# A minibinder at the helical face of a phenylacetic acid operon regulator

The target is the phenylacetic acid degradation operon negative regulatory protein from Candidatus Berkelbacteria bacterium Athens1014_28, possibly just one domain of it.

Target sequence: MKKNIKKEKIKETSKVIVKAFGEITLDILQVVARTPEALADAFLNHHSASYLFDTPEFYSDRLFDNIRSLIDRKYIKIVEKEGQKSIELTNKAKIKLLENSKDNIVDGKWRMLSFDIPEKIKNRRNQFRRSIKRVGFKQAQKSLWVSPFIKADQIELIINELDIRQYVAYIIAEKTDIDKHLRKLFADQL

Starting binder, 86 residues: SDKELRALLIEISIEAVEEGFDGDDQLAGLRMYARSLGDEEIYKLAAEINRELNEAIDEYEDEVGDDDYSDEAFDAFLERFFDRYL

Computed backbone of the complex, before any changes:
């Protein structure tokens, strides 16, 4: 009883901390998507960038440390186009932004993923499994994952980032004989 | 207490895994938390615990492969790992 109360308090506290970290990450990625040249100019020329954010007081002293961290974690990269430097989102960043989209759009069809990823690249297989789970796919069979939601953009980015195109099939099914089972699997979401 | 702190650090890492953060992301989140406390020793402890979690995840996924994997089994594994720190 006392151990369960302590456990729930720890879990609640950790969620707040991780949510705050995730919000800072997403806010910076959204600024990169919106105004990459302005952020690149501020970062590269050591200008204040707080004016680029809706709540600038949250990013005052730590902003450039956070940008450096995002470069090191491969969410953003410095690029040169026509002799001018800018900041771009990587596929990792685009996936993260799309995973946090709240638009679960349906059209009455099932999205299915079938994959057979070789053991020698099992780290990519494990990452693929984690990524499709986060975007809303559920395991219907050992090698068949399903979603009722439109997720083609998210799946395309994940496949390209992991370089696993040849091992994955993305199927849109109008009908299936397992429809009743799949509806049970997603009963809490439909 | 030290036990309570360790449990919080491991749960921050577990929550970050569930939110789709990789090892580098998890370390960045732990560093942000440790910096808010002004304590480099907390970051060193957090980095050690984070390494232990990710090694355990790798071992788990290698052992179960595709044949025995399920979302429920993975979540249960994470809960058992957390319980070691209570």
């Amino acid at each position: 009883m006392k151990k369960n109360i302590k456990k729930e308090k720890i879990k609640e506290t950790s969620k707040v901390i991780v949510k705050a970290f995730g919000e800072i990450t997403l806010d910076i990625l959204q600024v990169v998507a919106r105004t990459p040249e302005a952020l690149a100019d501020a970062f590269l020329n050591h200008h204040s960038a707080s004016y680029l954010f809706d709540t600038p007081e949250f990013y005052s002293d730590r902003l450039f440390d956070n940008i450096r961290s995002l470069i090191d974690r491969k969410y953003i990269k410095i690029v040169e186009k026509e002799g001018q430097k800018s900041i771009e989102l990587t596929n990792k960043a685009k996936i993260k932004l799309l995973e946090n989209s709240k638009d679960n759009i349906v059209d009455g069809k099932w999205r299915m993923l079938s994959f057979d990823i070789p053991e020698k690249i099992k780290n990519r297989r494990n990452q693929f499994r984690r990524s499709i789970k986060r975007v809303g796919f559920k395991q219907a069979q050992k090698s068949l994952w399903v979603s009722p939601f439109i997720k083609a953009d998210q799946i395309e980015l994940i496949i390209n980032e992991l370089d696993i195109r040849q091992y994955v099939a993305y199927i849109i099914a109008e009908k299936t004989d397992i429809d009743k089972h799949l509806r049970k699997l997603f009963a809490d979401q439909l | 207490s030290d036990k309570e702190l360790r449990a919080l650090l491991i749960e921050i890492s577990i929550e970050a895994v569930e939110e789709g953060f990789d090892g580098d992301d998890q370390l960045a989140g732990l560093r942000m938390y440790a910096r808010s406390l002004g304590d480099e020793e907390i970051y060193k402890l957090a980095a050690e615990i984070n390494r232990e979690l990710n090694e355990a995840i790798d071992e788990y996924e290698d052992e179960v492969g595709d044949d025995d994997y399920s979302d429920e089994a993975f979540d249960a594994f994470l809960e058992r790992f957390f319980d070691r720190y209570l």

In the starting model, the binder's first two helices lay against a largely nonpolar strip of the target, formed by Ile10, Ile17, Val18 and Phe21. Acidic binder residues met the basic groups around it, including Lys7, Lys11, Arg73 and Lys92. The binder's third helix and the following loop reached a second patch, around target Arg129 and Trp145. All structures and outcomes here were computed, and none was measured in an assay.

## The first helix and the flanking contacts

A design combining Ile12Glu and Glu61Asp ranked far lower than the start. Binder Ile12 had packed against target Ser14 and Ile17, whereas glutamate only grazed Ser14 and Lys15, and the binder shifted position. Asp61 kept the salt bridge to target Arg130, so a charge placed against the nonpolar strip seemed the likelier cause, though the swaps were not separated.

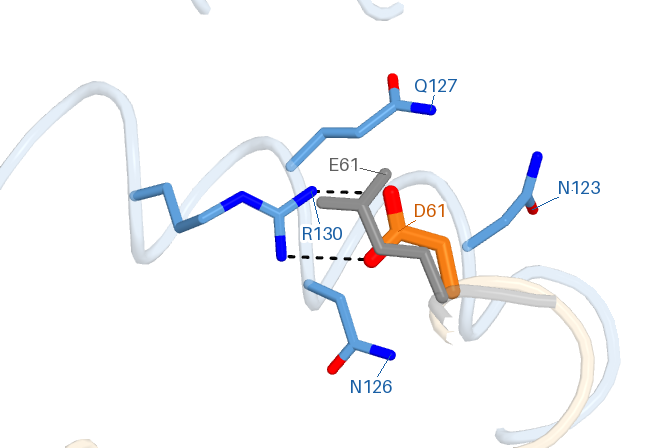
Glu61Asp near target Asn123, Asn126 and Arg130, with the old binder laid onto the new pose (old side chain gray, new one orange, target residues blue). Here and below, any dashes link polar atoms that lie close in one sampled model; some don't hold up in repeat predictions, and the text doesn't count them.

Glu15Thr with Phe21Tyr left predicted binding about the same. Thr15 kept the glutamate's packing on target Lys15 and Val18 and added hydrogen bonds to Lys11 and Ser14. The tyrosine still covered target Val18, Phe21 and Gly22 but left Lys96. The start remained the working design.

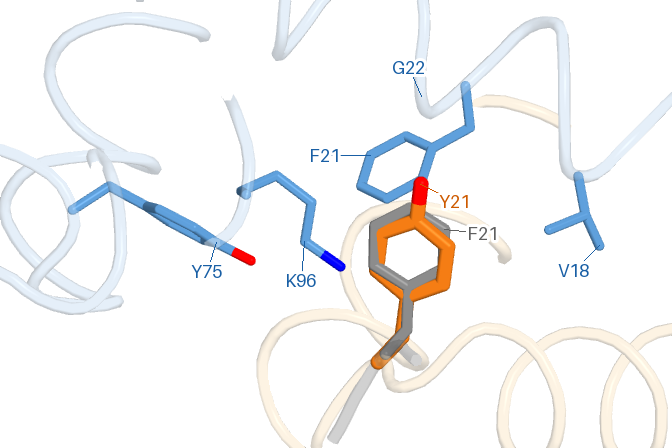
Phe21Tyr beside target Val18, Phe21, Gly22 and Lys96.

The pairing of Ile12His and Gly20Lys was strongly disfavored by the calculation. Originally, Ile12 had rested on target Ser14 and Ile17, and the Gly20 backbone had hydrogen-bonded to Lys96. The variant could not be placed reliably on the target, so there were no new contacts to interpret.

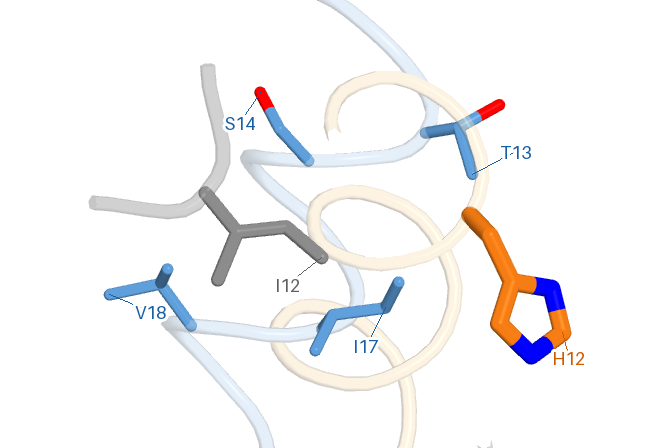
Ile12His, laid onto the earlier pose, beside target Thr13, Ser14, Ile17 and Val18.

With Ala28Asp and Tyr69Phe, the ranking hardly moved. Asp28 gave up the alanine's contact with target Phe21 but formed a salt bridge to Arg73, perhaps an even trade. Phe69 reproduced the tyrosine's packing on target Arg129 and Trp145 and its backbone hydrogen bond to Gln139, suggesting that the hydroxyl mattered little.

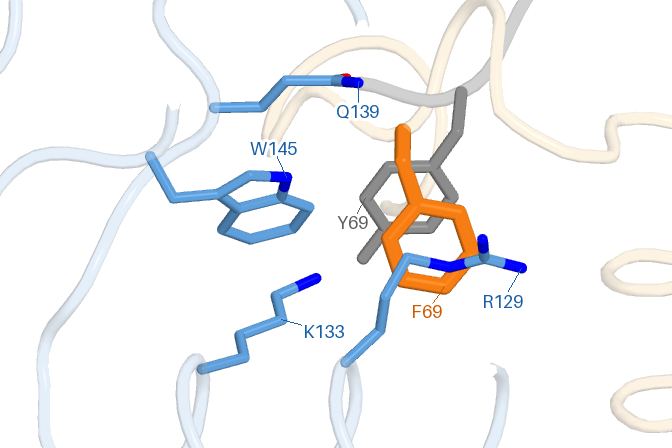
Tyr69Phe among target Arg129, Lys133, Gln139 and Trp145.

Predicted binding was much weaker with Ala16Ser and Gly20Pro. Serine nearly lost the alanine's contact with target Val18. Proline touched target Arg134, but the backbone hydrogen bonds from binder positions 19 and 20 to Lys96 disappeared. Proline restricts backbone geometry and may have distorted this loop, although the more polar serine could have contributed.

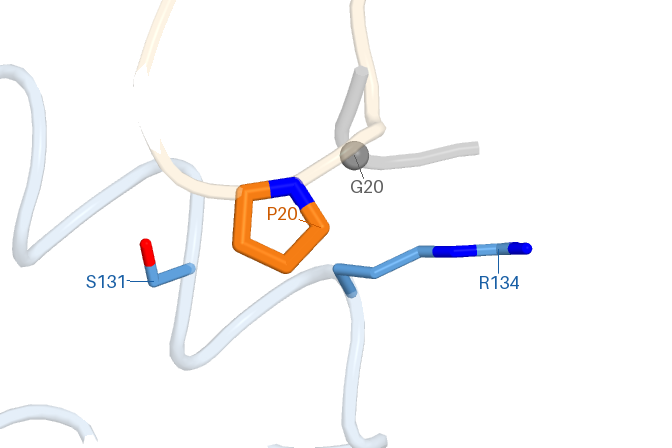
Gly20Pro near target Ser131 and Arg134, with the old binder laid onto the new pose.

## The second helix and its surroundings

Glu11Leu together with Asp25Phe ranked lower than the working design. Leu11 still packed on target Ile10 and Lys11, without the salt bridge to the latter. Asp25 had paired with target Arg73 and Lys92 and hydrogen-bonded to Tyr75; phenylalanine offered only packing, on Thr25, Tyr75 and Lys96, and the pose moved. Nonpolar contact apparently did not make up for the lost charge pairing.

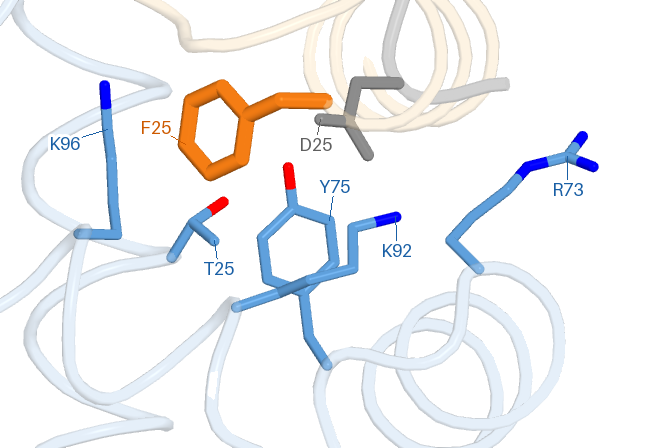
Asp25Phe among target Thr25, Arg73, Tyr75, Lys92 and Lys96.

Tyr33His plus Glu79Phe was predicted to impair binding severely. His33 kept the tyrosine's contact with target Ile17 and also reached Thr13. Phe79 lost the glutamate's salt bridges to target Lys7 and Lys11 and found no stable partner. Binder Ala28 also came away from target Phe21, but the contacts did not reveal which swap was responsible.

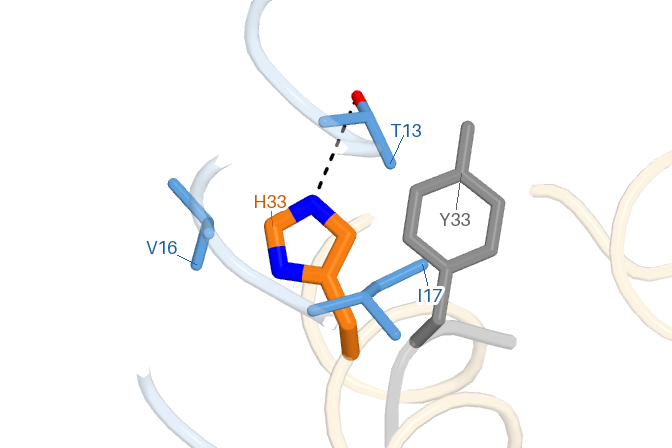
Tyr33His next to target Thr13, Val16 and Ile17.

The single swap Gly29Ile was favored by the calculation and was carried into the working design. Glycine, in the second helix, had scarcely reached target Phe21, while isoleucine packed against both Val18 and Phe21. It probably filled a gap over the hydrophobic strip, which outweighed the loss of some contacts with target Lys11 and Lys96.

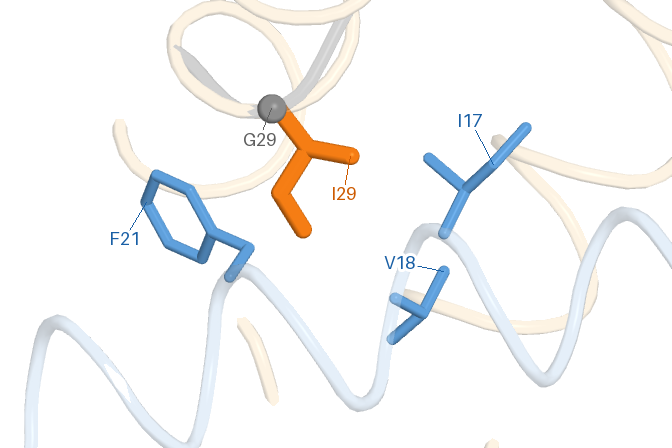
Gly29Ile facing target Ile17, Val18 and Phe21.

## The long loop and the fourth helix

On the Ile29 background, Tyr69Asp made no appreciable difference to predicted binding. The ring's packing on target Arg129 and Trp145 gave way to a salt bridge with Arg129. An arginine offers both a flat surface and a positive charge, which may explain why either partner served.

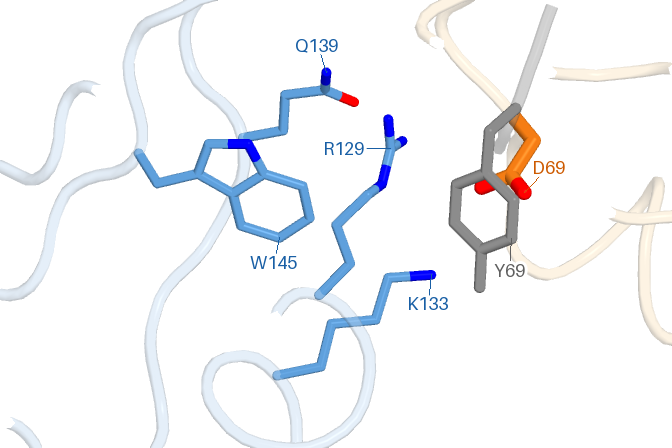
Tyr69Asp beside target Arg129, Lys133, Gln139 and Trp145.

The charge reversal Glu79Lys ranked level with the working design. It removed the salt bridges to target Lys7 and Lys11 and put a positive charge close to Lys7, while binder Asp83 picked up a bridge to that lysine. Either the neighbor compensated or these peripheral pairs were worth little.

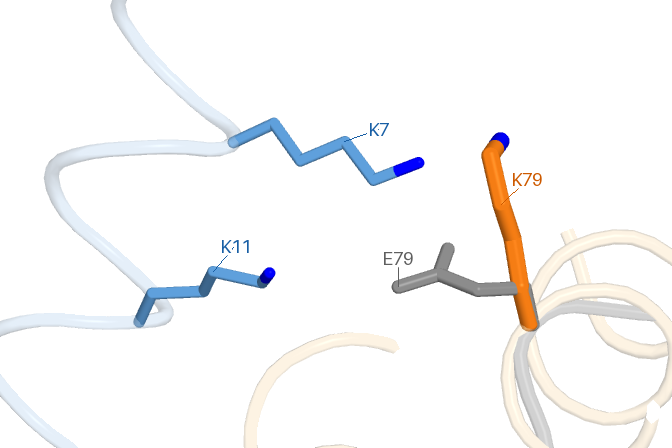
Glu79Lys near target Lys7 and Lys11.

## The hydrophobic strip and its basic border

Ile12Tyr, made alone, ranked far lower. Tyrosine touched the same target residues as isoleucine, Ser14 and Ile17, but binder Leu8 lost Thr13 and Ser14, and binder Tyr33 lost Ile17. The ring may have been too bulky and displaced its neighbors. Together with the glutamate and histidine designs, this pointed to a need for a compact, nonpolar side chain.

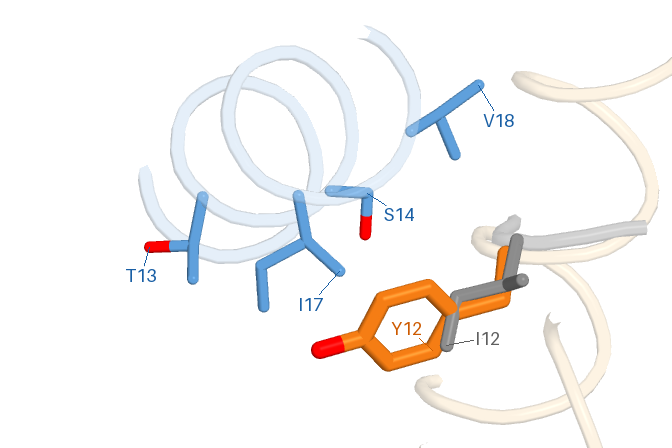
Ile12Tyr against target Thr13, Ser14, Ile17 and Val18.

Predicted binding weakened when Asp25Met was combined with Ile29Phe. Methionine packed on target Thr25, Leu70 and Tyr75, but could make neither the aspartate's salt bridge to Arg73 nor its hydrogen bond to Tyr75. Phe29 kept target Val18 and Phe21 and added Gly22, yet the binder's own Phe21 lost its packing on Val18 and Phe21. Crowding and lost polar contacts were both plausible causes.

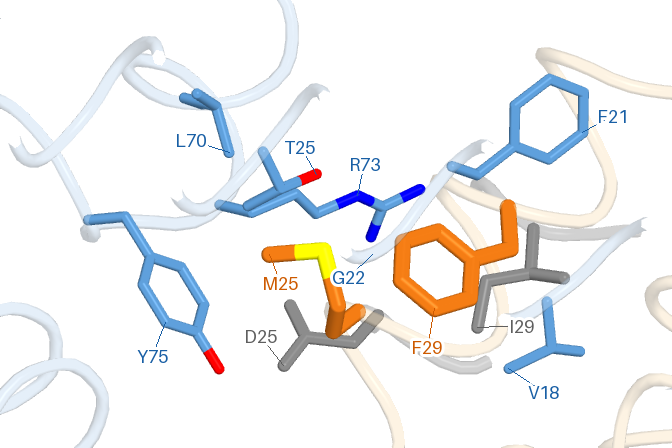
Asp25Met and Ile29Phe with target Val18, Phe21, Gly22, Leu70, Arg73 and Tyr75.

Asp24Leu with Tyr69His was predicted to improve binding, and both swaps joined Ile29 in the working design. Asp24 had packed on target Arg73 without forming a salt bridge; leucine packed on both Arg73 and Lys74, whose long aliphatic stems can suit a nonpolar partner. His69 retained target Arg129 and Trp145, added packing on Gln139, and made backbone hydrogen bonds with Lys133 and Gln139. Binder Glu18 and Glu19 also gained backbone hydrogen bonds, to target Arg134 and Lys96 respectively. Neither swap was tried alone, so the gain belonged to the pair.

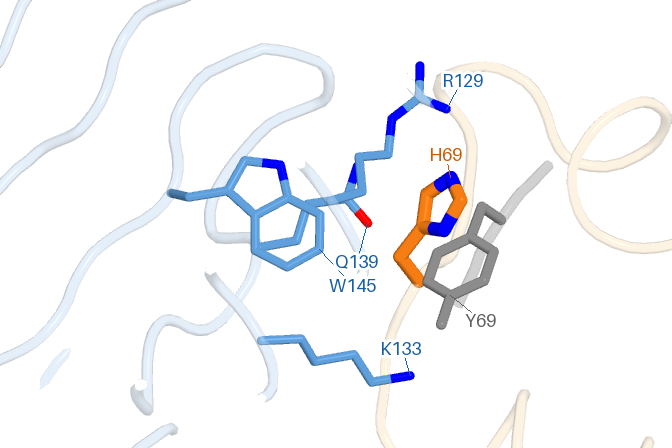
Tyr69His among target Arg129, Lys133, Gln139 and Trp145.

The conservative swap Asp25Glu was disfavored relative to this new working design. Glutamate preserved the salt bridges to target Arg73 and Lys92, the hydrogen bond to Tyr75 and the packing, so the contacts did not explain the drop. The longer, more flexible side chain may simply have fitted less well.

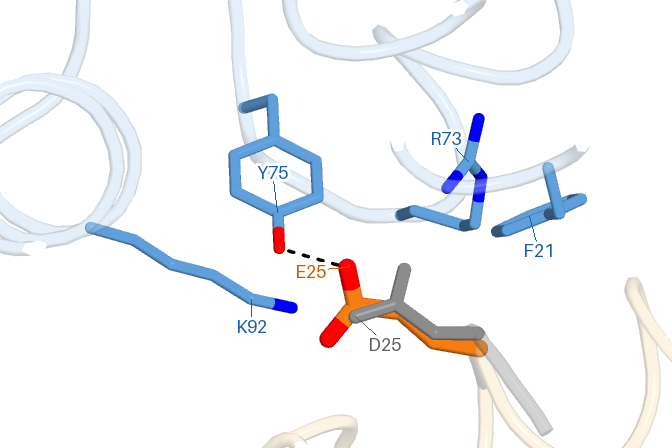
Asp25Glu with target Phe21, Arg73, Tyr75 and Lys92.

A design carrying Phe21Leu and Asp25Gln had much weaker predicted binding. The binder's phenylalanine had packed on target Val18, Phe21 and Lys96, but leucine only brushed Val18 and Lys96. Neutral glutamine kept the hydrogen bond to target Tyr75 and lost the salt bridges to Arg73 and Lys92. Hydrophobic cover and charge pairing were thus reduced together.

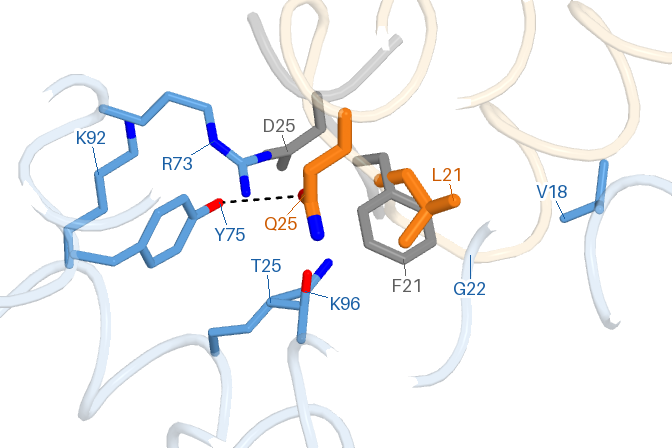
Asp25Gln and Phe21Leu near target Val18, Arg73, Tyr75, Lys92 and Lys96.

Phe21Leu with Asp25His also ranked far below the working design. Leucine again fell short of the strip. Histidine hydrogen-bonded to target Thr25 and packed on Arg73, but made no salt bridge and lost Tyr75. The shared leucine could account for much of both drops, although it was never tested with Asp25 intact.

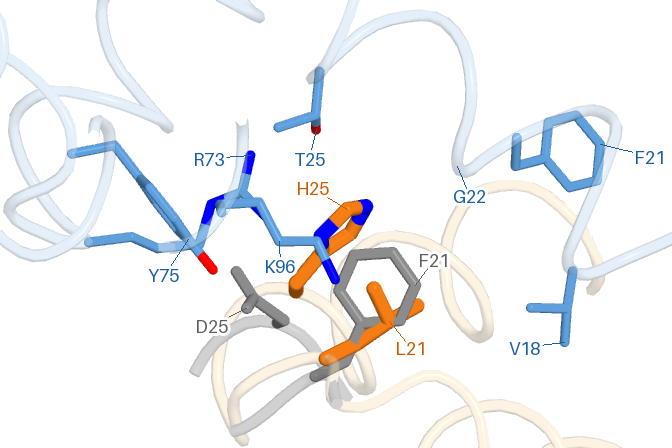
Asp25His and Phe21Leu near target Val18, Phe21, Thr25, Arg73 and Tyr75.

## The acidic rim

Glu61Ala and Glu79Ala together left the ranking essentially unchanged and were not kept. Ala61 still touched target Asn126 but lost Arg130, and Ala79 no longer reached Lys7 or Lys11. These salt bridges therefore appeared dispensable, which suggested that the drop with Tyr33His and Glu79Phe involved more than the lost charge.

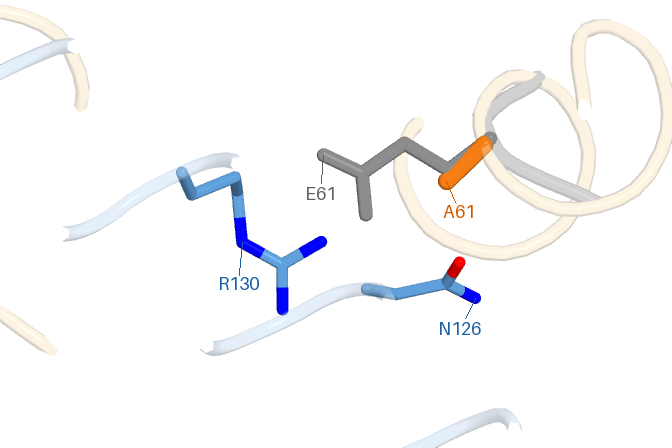
Glu61Ala beside target Asn126 and Arg130.

## What the target wants from a binder

The best design carried Asp24Leu, Gly29Ile and Tyr69His. It ranked far higher than the start, and its interface was predicted with confidence.

Final sequence: SDKELRALLIEISIEAVEEGFDGLDQLAILRMYARSLGDEEIYKLAAEINRELNEAIDEYEDEVGDDDHSDEAFDAFLERFFDRYL

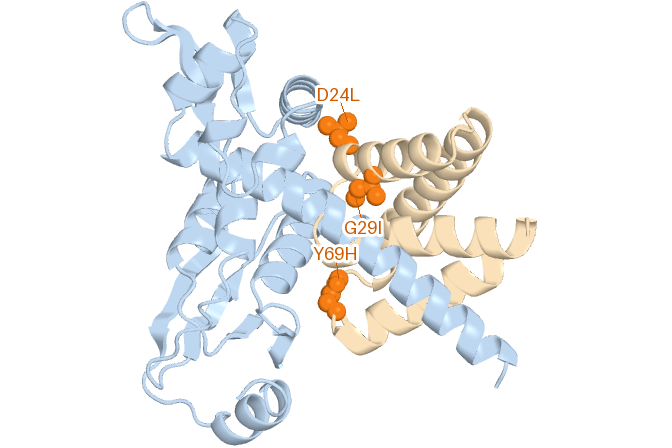
The whole final complex, target pale blue and binder pale orange, with side chains that differ from the start shown as orange spheres.

The predictions favor close nonpolar packing over target Ile17, Val18 and Phe21. The clearest evidence supports isoleucine at binder positions 12 and 29. Paired swaps also suggest keeping an aromatic ring at 21, and give no reason to abandon Ala16, Gly20 or Tyr33.

Beside that strip, the calculations prefer aspartate at binder position 25, facing target Arg73, Tyr75 and Lys92; even glutamate ranked lower. Leucine at 24 and histidine at 69 are favored as a pair, although 69 also tolerated phenylalanine and aspartate. The rim glutamates at 61 and 79 appear optional.

The predictions argue against bulky or polar residues at binder position 12, any of the replacements tried for Asp25 and, less certainly, trimming the ring at 21 or substituting the loop glycine at 20.